Client: A helical protein surface mixes greasy side chains with charged ones, so a binder must cover the former without stranding the latter away from water. How does a nanobody manage that on the flagellar secretion chaperone FliS from Aeromonadales?

The target is: MYGRNLKAYRKTNLEAELSVADPHRVVQMMFEGLLERLSQAKGAILRKDYEYKADRISKATGIINGLQMSLDDKQDPELAQRMYALYDYMKELLTSASVKLDVAPIDEVIELLLPIKQAWDNIPESEKQKAQAVLDKKGS

The starting nanobody, numbered sequentially along its chain, is: QLQLVESGGGLVQAGGSMRLSCAASGSIDFVRMGWHRQAPGKQRELVAAIRPREFLSDDSVKGRFTISRDNTKNTVYLQMNSLKVEDTAVYYCARKVNKDNGNFYWGQGTQVTVSS

Predicted structure:
Amino acid sequence: MYGRNLKAYRKTNLEAELSVADPHRVVQMMFEGLLERLSQAKGAILRKDYEYKADRISKATGIINGLQMSLDDKQDPELAQRMYALYDYMKELLTSASVKLDVAPIDEVIELLLPIKQAWDNIPESEKQKAQAVLDKKGS
Amino acid sequence: QLQLVESGGGLVQAGGSMRLSCAASGSIDFVRMGWHRQAPGKQRELVAAIRPREFLSDDSVKGRFTISRDNTKNTVYLQMNSLKVEDTAVYYCARKVNKDNGNFYWGQGTQVTVSS
Repeated sequence: MYGRNLKAYRKTNLEAELSVADPHRVVQMMFEGLLERLSQAKGAILRKDYEYKADRISKATGIINGLQMSLDDKQDPELAQRMYALYDYMKELLTSASVKLDVAPIDEVIELLLPIKQAWDNIPESEKQKAQAVLDKKGS
Repeated sequence: QLQLVESGGGLVQAGGSMRLSCAASGSIDFVRMGWHRQAPGKQRELVAAIRPREFLSDDSVKGRFTISRDNTKNTVYLQMNSLKVEDTAVYYCARKVNKDNGNFYWGQGTQVTVSS
């Protein structure tokens, strides 16, 4: 009963939170959505559903663009520059996968992405609280 | 501002070899890099490119030119072998722009002159 209502409530709260919210959680949801679309694109290639493959790869590319645009180059410009280049490389791999109808470039994107997501997921609670405090000041 | 500095150009006899270097002021990890050249009266042309996770490629100028990278030194190399007079040109290092657009940063170029 509450599962369906809870999902709708959380989705609505997330949309509101994206306007004023926890930047760490936003990026987590982008990684989750990206991995889901990559998995779906692989399945689409294997079953020769090329219209769905194009849709999933297009949406995955959009999430990668969002991750690139979210990079903060003020605190660690060298890391930001390297991450920006890595996301560009991932988009090249997805283009290759789509053109060649080959899942191997998608597997490489997933392999590159997982350590980044794991590092993001493992940020200590004290760092999350510092990020929220900064957001609250900018929000006021 | 990213800077690319080419070196290693000069005069070389036909049939000889020469190595060009391109030192970047920032990280080239995961960055597409390349070499272009412009001969007198001609348009600039791609000579060799190296993909982000590729460290050596010899599929350039009928296998006579090899592009390589050393990410620990932020440097890209062009090894030119079996040089011919028609290889005479200004050689430019190129780096894909990482932020805000898809263009390339260009170096100032280094002259390569192949004499008969």

Consultant: Every structure and every effect on binding here comes from computation rather than experiment. Each mutant is compared with the parent sequence, the best design so far. The starting nanobody has no reliably modelled position on FliS, so its residues have no contacts to report.

Client: After R53K in CDR2, how well does this nanobody bind?

Consultant: Probably less well, the prediction says. The positive charge is kept, but no dependable pose emerges to explain the loss.

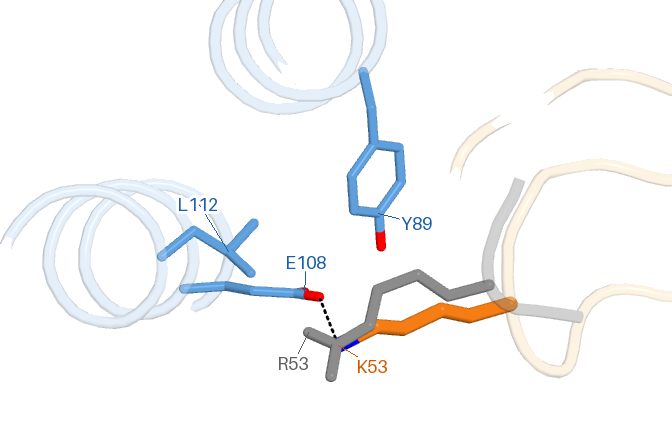
R53K with target Tyr89, Glu108 and Leu112, showing the old side chain in gray, the new in orange and target residues in blue. The close-ups each come from a single predicted structure, whose polar contacts are dashed; the text follows the consensus of the predictions, so the two can differ.

Client: Would F30V in CDR1 strengthen the grip?

Consultant: No, the predicted grip weakens. The placement stays uncertain, so blaming valine's smaller nonpolar surface is only a guess.

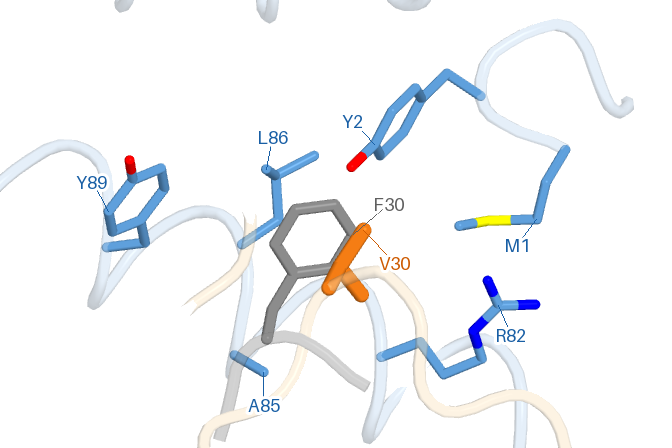
F30V with target Arg82, Ala85, Leu86 and Tyr89.

Client: Which way does S27E/R53I/N98Y, spanning all three CDR loops, shift affinity?

Consultant: Downward, as computed. There is still no trustworthy pose, and no single swap can be blamed.

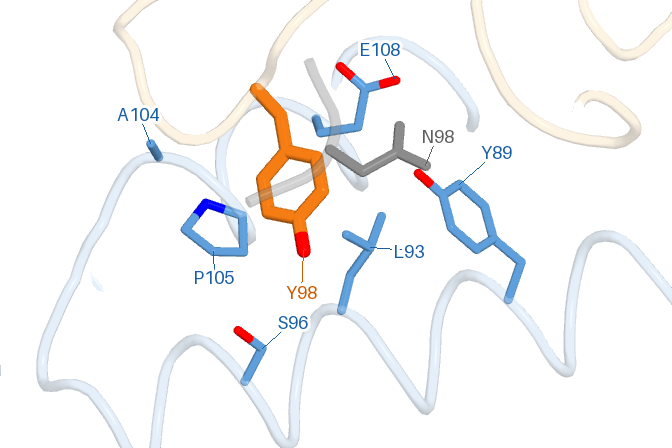
N98Y with target Tyr89, Leu93 and Glu108, the old binder laid onto the new pose.

Client: Does G26P/F30L/R32G, all in CDR1, reduce binding?

Consultant: Yes, predicted binding falls. Moving glycine and proline around can alter a loop's flexibility, but no reliable structure supports that explanation.

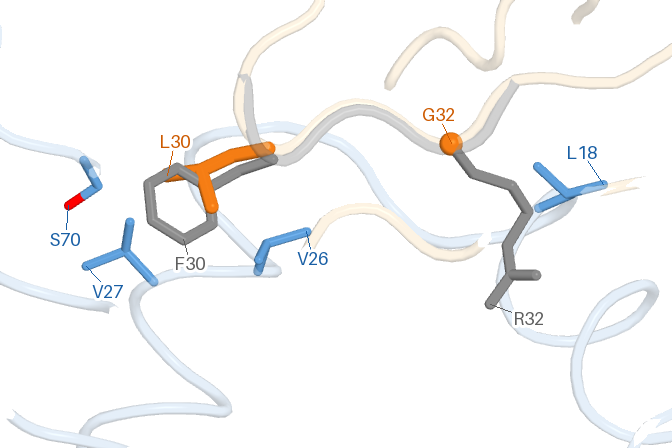
F30L/R32G with target Leu18, Val26, Val27 and Ser70, the old binder laid onto the new pose.

Client: How well does it bind after S27I/R32A/D100F, in CDR1 and CDR3?

Consultant: Less well than the parent sequence, by prediction. These greasier side chains still leave the nanobody without a clear placement.

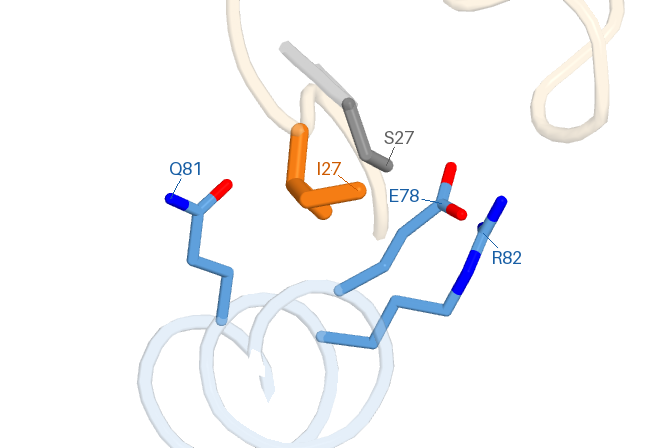
S27I with target Glu78, Gln81 and Arg82.

Client: Would D29Q/R53W/V97Q, one swap per loop, tighten the hold?

Consultant: No, the hold is expected to loosen, with no trustworthy contacts to say why.

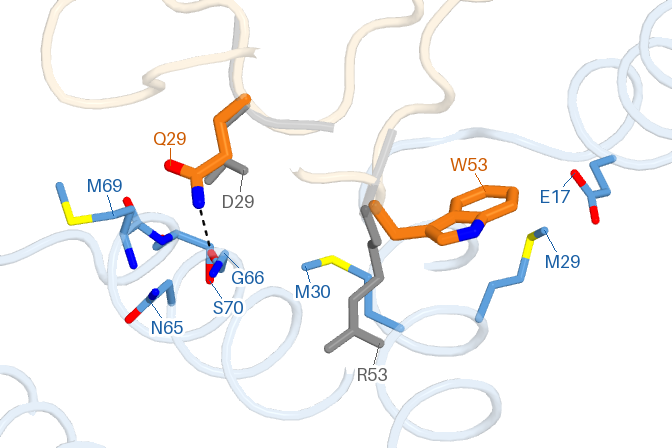
D29Q/R53W with target Glu17, Met29 and Met69, the old binder laid onto the new pose.

Client: Where does S27R in CDR1 send affinity?

Consultant: Downward in the prediction, and the pose remains unresolved. The starting design is still the parent sequence.

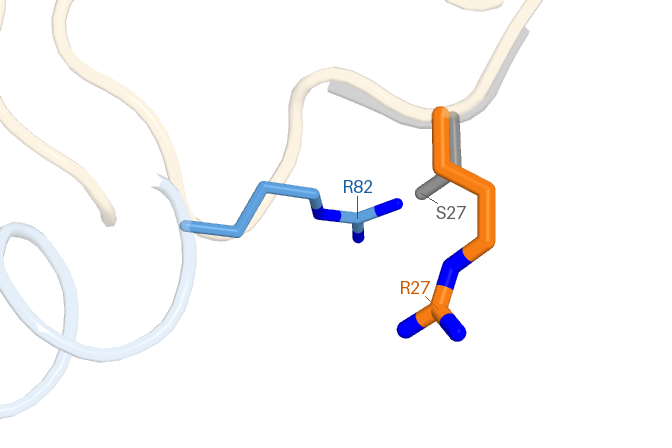
S27R with target Arg82, the old binder laid onto the new pose.

Client: Does N98Y alone, in CDR3, reduce binding?

Consultant: No, predicted binding increases, and this mutant becomes the parent sequence. A credible pose appears, with binder Tyr98 lying against target Tyr84, Ala85 and Asp88 and making a backbone hydrogen bond to target Gln81. The broad ring plausibly covers the helix as asparagine cannot. The same swap lost alongside S27E/R53I, so its benefit depends on its company.

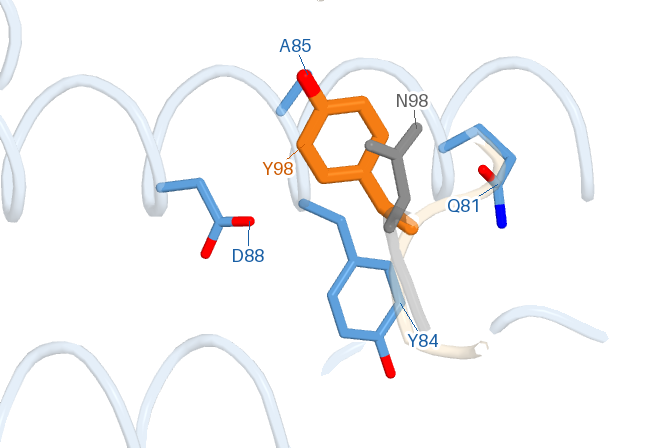
N98Y with target Gln81, Tyr84, Ala85 and Asp88.

Client: Binder Lys96 in CDR3 only grazes target Gln81. How is binding after K96R?

Consultant: Predicted to be far weaker, and the pose is no longer reliable. Such a marginal contact doesn't explain so large a loss.

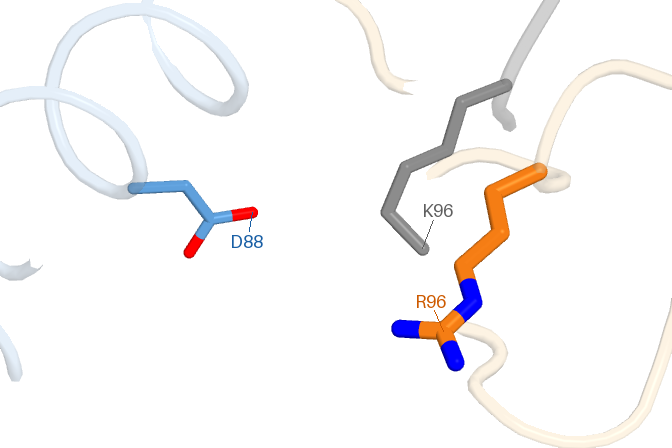
K96R with target Asp88.

Client: Binder Pro52 in CDR2 rests on target Tyr89. Would P52G strengthen the grip?

Consultant: No, the computed grip weakens and the placement becomes uncertain. Glycine removes the ring and may leave the loop too loose in this parent sequence.

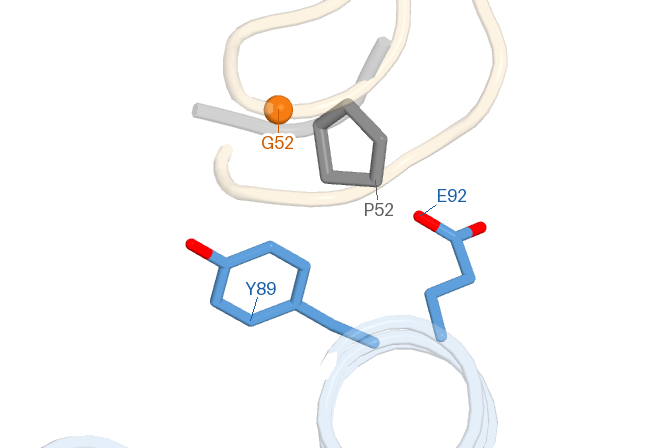
P52G with target Tyr89 and Glu92, the mutant laid onto the earlier pose.

Client: Binder Val31 brushes target Ala85, Pro52 meets target Tyr89, and binder Glu54 has no steady partner. Which way does V31T/P52G/E54L move affinity?

Consultant: Downward, as modelled. Binder Thr31 still brushes target Ala85, Gly52 skims target Tyr89, and Leu54 settles against target Tyr89 and Glu92. Binder Arg51 now leans on that tyrosine, while Arg53 trades packing against it for a backbone hydrogen bond. Binder Arg32 loses its salt bridge to target Glu92, which may outweigh the gains.

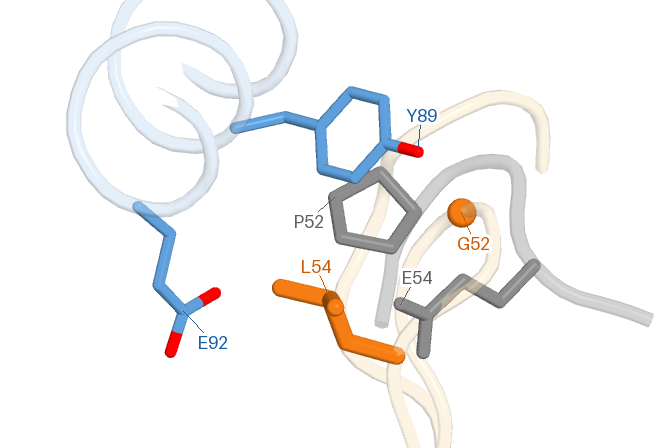
P52G/E54L with target Tyr89 and Glu92, the old binder laid onto the new pose.

Client: In CDR3, Tyr98 lies along the target helix, Lys99 pairs with target Asp73 and hydrogen-bonds to target Tyr84, and Phe104 makes no lasting contact. Does Y98R/K99G/F104A reduce binding?

Consultant: Yes, predicted binding drops sharply, leaving no dependable pose. Losing the binder's tyrosine is a reasonable suspect, though this mutant doesn't isolate it.

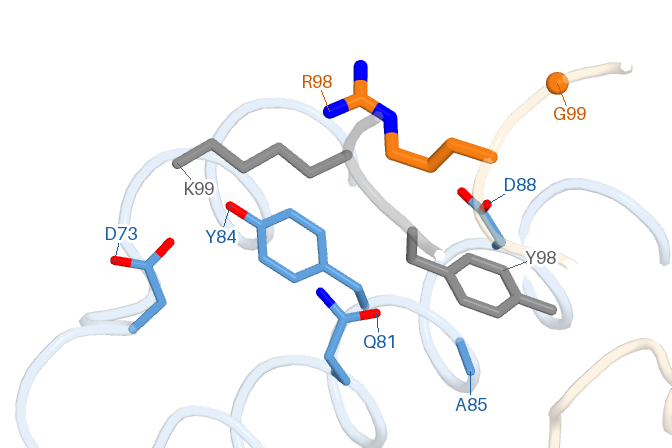
Y98R/K99G with target Asp73, Gln81 and Tyr84, the mutant laid onto the earlier pose.

Client: Binder Arg51 forms a salt bridge with target Glu92, Pro52 sits on target Tyr89, and Lys96 grazes target Gln81. How well does R51Q/P52G/K96R bind?

Consultant: Probably better, the prediction says, and all three swaps enter the parent sequence. The pose shifts: binder Gln51 and Glu54 lie against target Tyr89, Gly52 skims it, and Arg96 just reaches target Asp88. Binder Arg53 exchanges packing on target Tyr89 for a backbone hydrogen bond, and binder Asp29 gains a salt bridge to target Arg82. Binder Tyr98 gives up its bond to target Gln81 and its contact with target Ala85.

P52G and K96R each lost alone, so the swaps seem to depend on one another, perhaps through the shifted pose. R51Q has no solo mutant to earn it the credit.

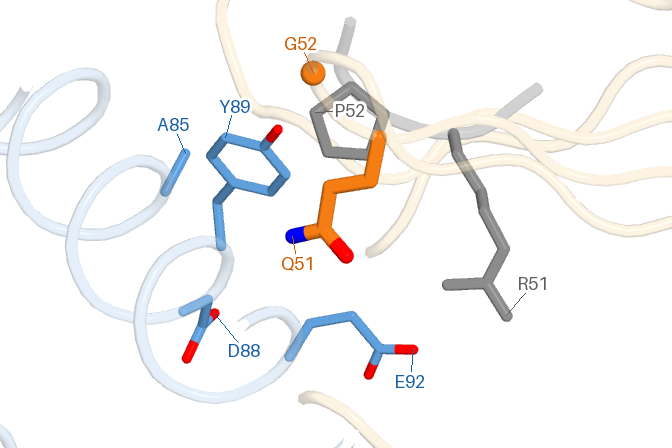
R51Q/P52G with target Ala85, Asp88, Tyr89 and Glu92.

Client: Besides that backbone bond, binder Arg53 packs against target Glu108 and forms a salt bridge with it. Would R53F strengthen the hold?

Consultant: No, the predicted hold is much weaker, with no reliable placement. Phenylalanine cannot pair with a carboxylate, which probably matters. Lysine also lost in the starting design, so arginine's reach or shape may count as well as its charge.

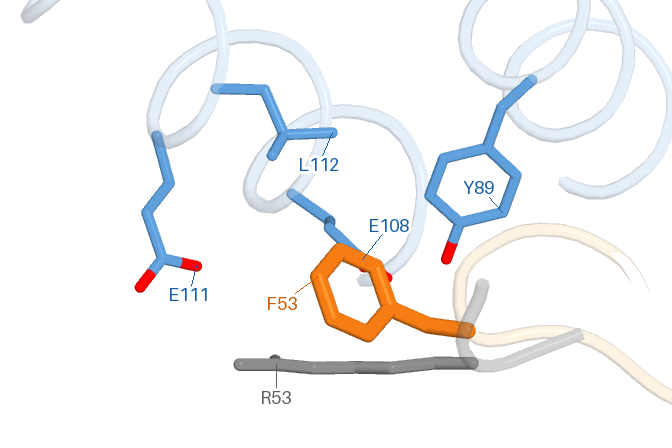
R53F with target Tyr89, Glu108, Glu111 and Leu112, the mutant laid onto the earlier pose.

Client: Binder Phe30 nestles among target Ala85, Leu86, Tyr89 and Leu112. In which direction does F30I shift affinity?

Consultant: Downward, as computed. Binder Ile30 keeps the other partners but misses target Leu112, and contacts rearrange around binder Ser27, Gln51 and Tyr98. The patch seems to need the ring's reach, consistent with valine's earlier loss.

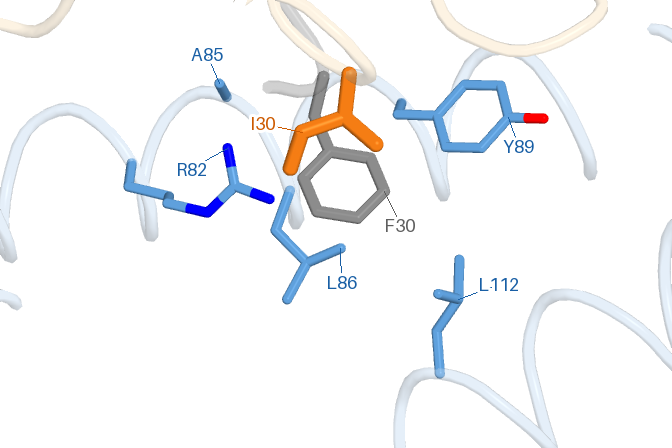
F30I with target Ala85, Leu86, Tyr89 and Leu112.

Client: Binder Glu54 touches target Tyr89 and Leu93 and sits near target Glu108. Does E54L reduce binding?

Consultant: No, binding is predicted to increase, and the swap joins the parent sequence. Binder Leu54 fits against target Tyr89, Glu92 and Leu93. It likely relieves repulsion between negative charges while suiting the nonpolar neighbours. Its earlier loss came with other swaps in a different parent sequence.

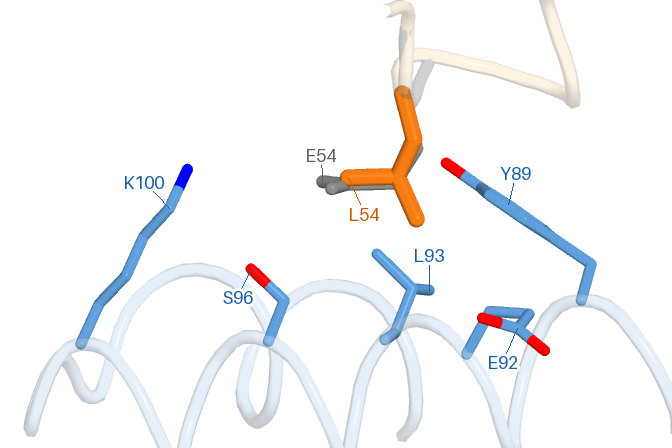
E54L with target Tyr89, Glu92 and Leu93.

Client: Binder Lys99 forms a salt bridge with target Asp73 and leans on target Tyr84. After K99G, how well does it bind?

Consultant: About as well as before, by prediction, so the parent sequence keeps lysine. Binder Gly99 hardly reaches target Tyr84, and the salt bridges to target Asp73 and Arg82 disappear. Binder Gln51 gains a hydrogen bond to target Asp88, while Tyr98 trades its bond to target Asp73 for its earlier contacts with target Gln81 and Ala85. Those gains may compensate.

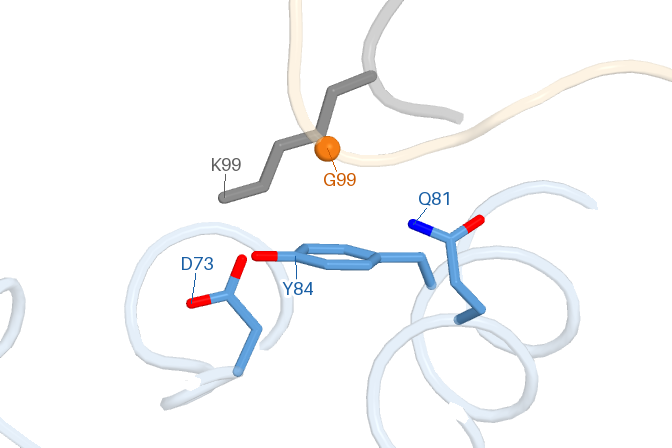
K99G with target Asp73, Gln81 and Tyr84.

Client: Which design comes out best overall?

Consultant: The one carrying R51Q/P52G/E54L/K96R/N98Y. It is predicted to bind far better than the start, though confidence in its interface is only moderate.

Its sequence is: QLQLVESGGGLVQAGGSMRLSCAASGSIDFVRMGWHRQAPGKQRELVAAIQGRLFLSDDSVKGRFTISRDNTKNTVYLQMNSLKVEDTAVYYCARRVYKDNGNFYWGQGTQVTVSS

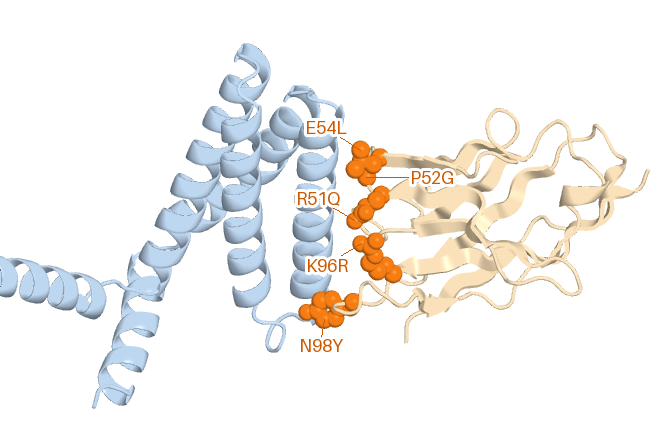
The whole final complex, with the target pale blue, the binder pale orange and side chains that differ from the start as orange spheres.

Client: What does this target want from a binder?

Consultant: The predictions favor covering the helical face around target Tyr84 and Tyr89. On the binder, that means aromatic rings at Phe30 and Tyr98, and nonpolar Leu54 beside target Leu93. They also favor binder Arg53 opposite target Glu108. Binder Asp29 and Lys99 add salt bridges that appear dispensable, while Gln51, Gly52 and Arg96 are supported only as a set. They argue against shrinking binder Phe30, replacing Arg53, placing an acid at position 54, or making P52G or K96R alone.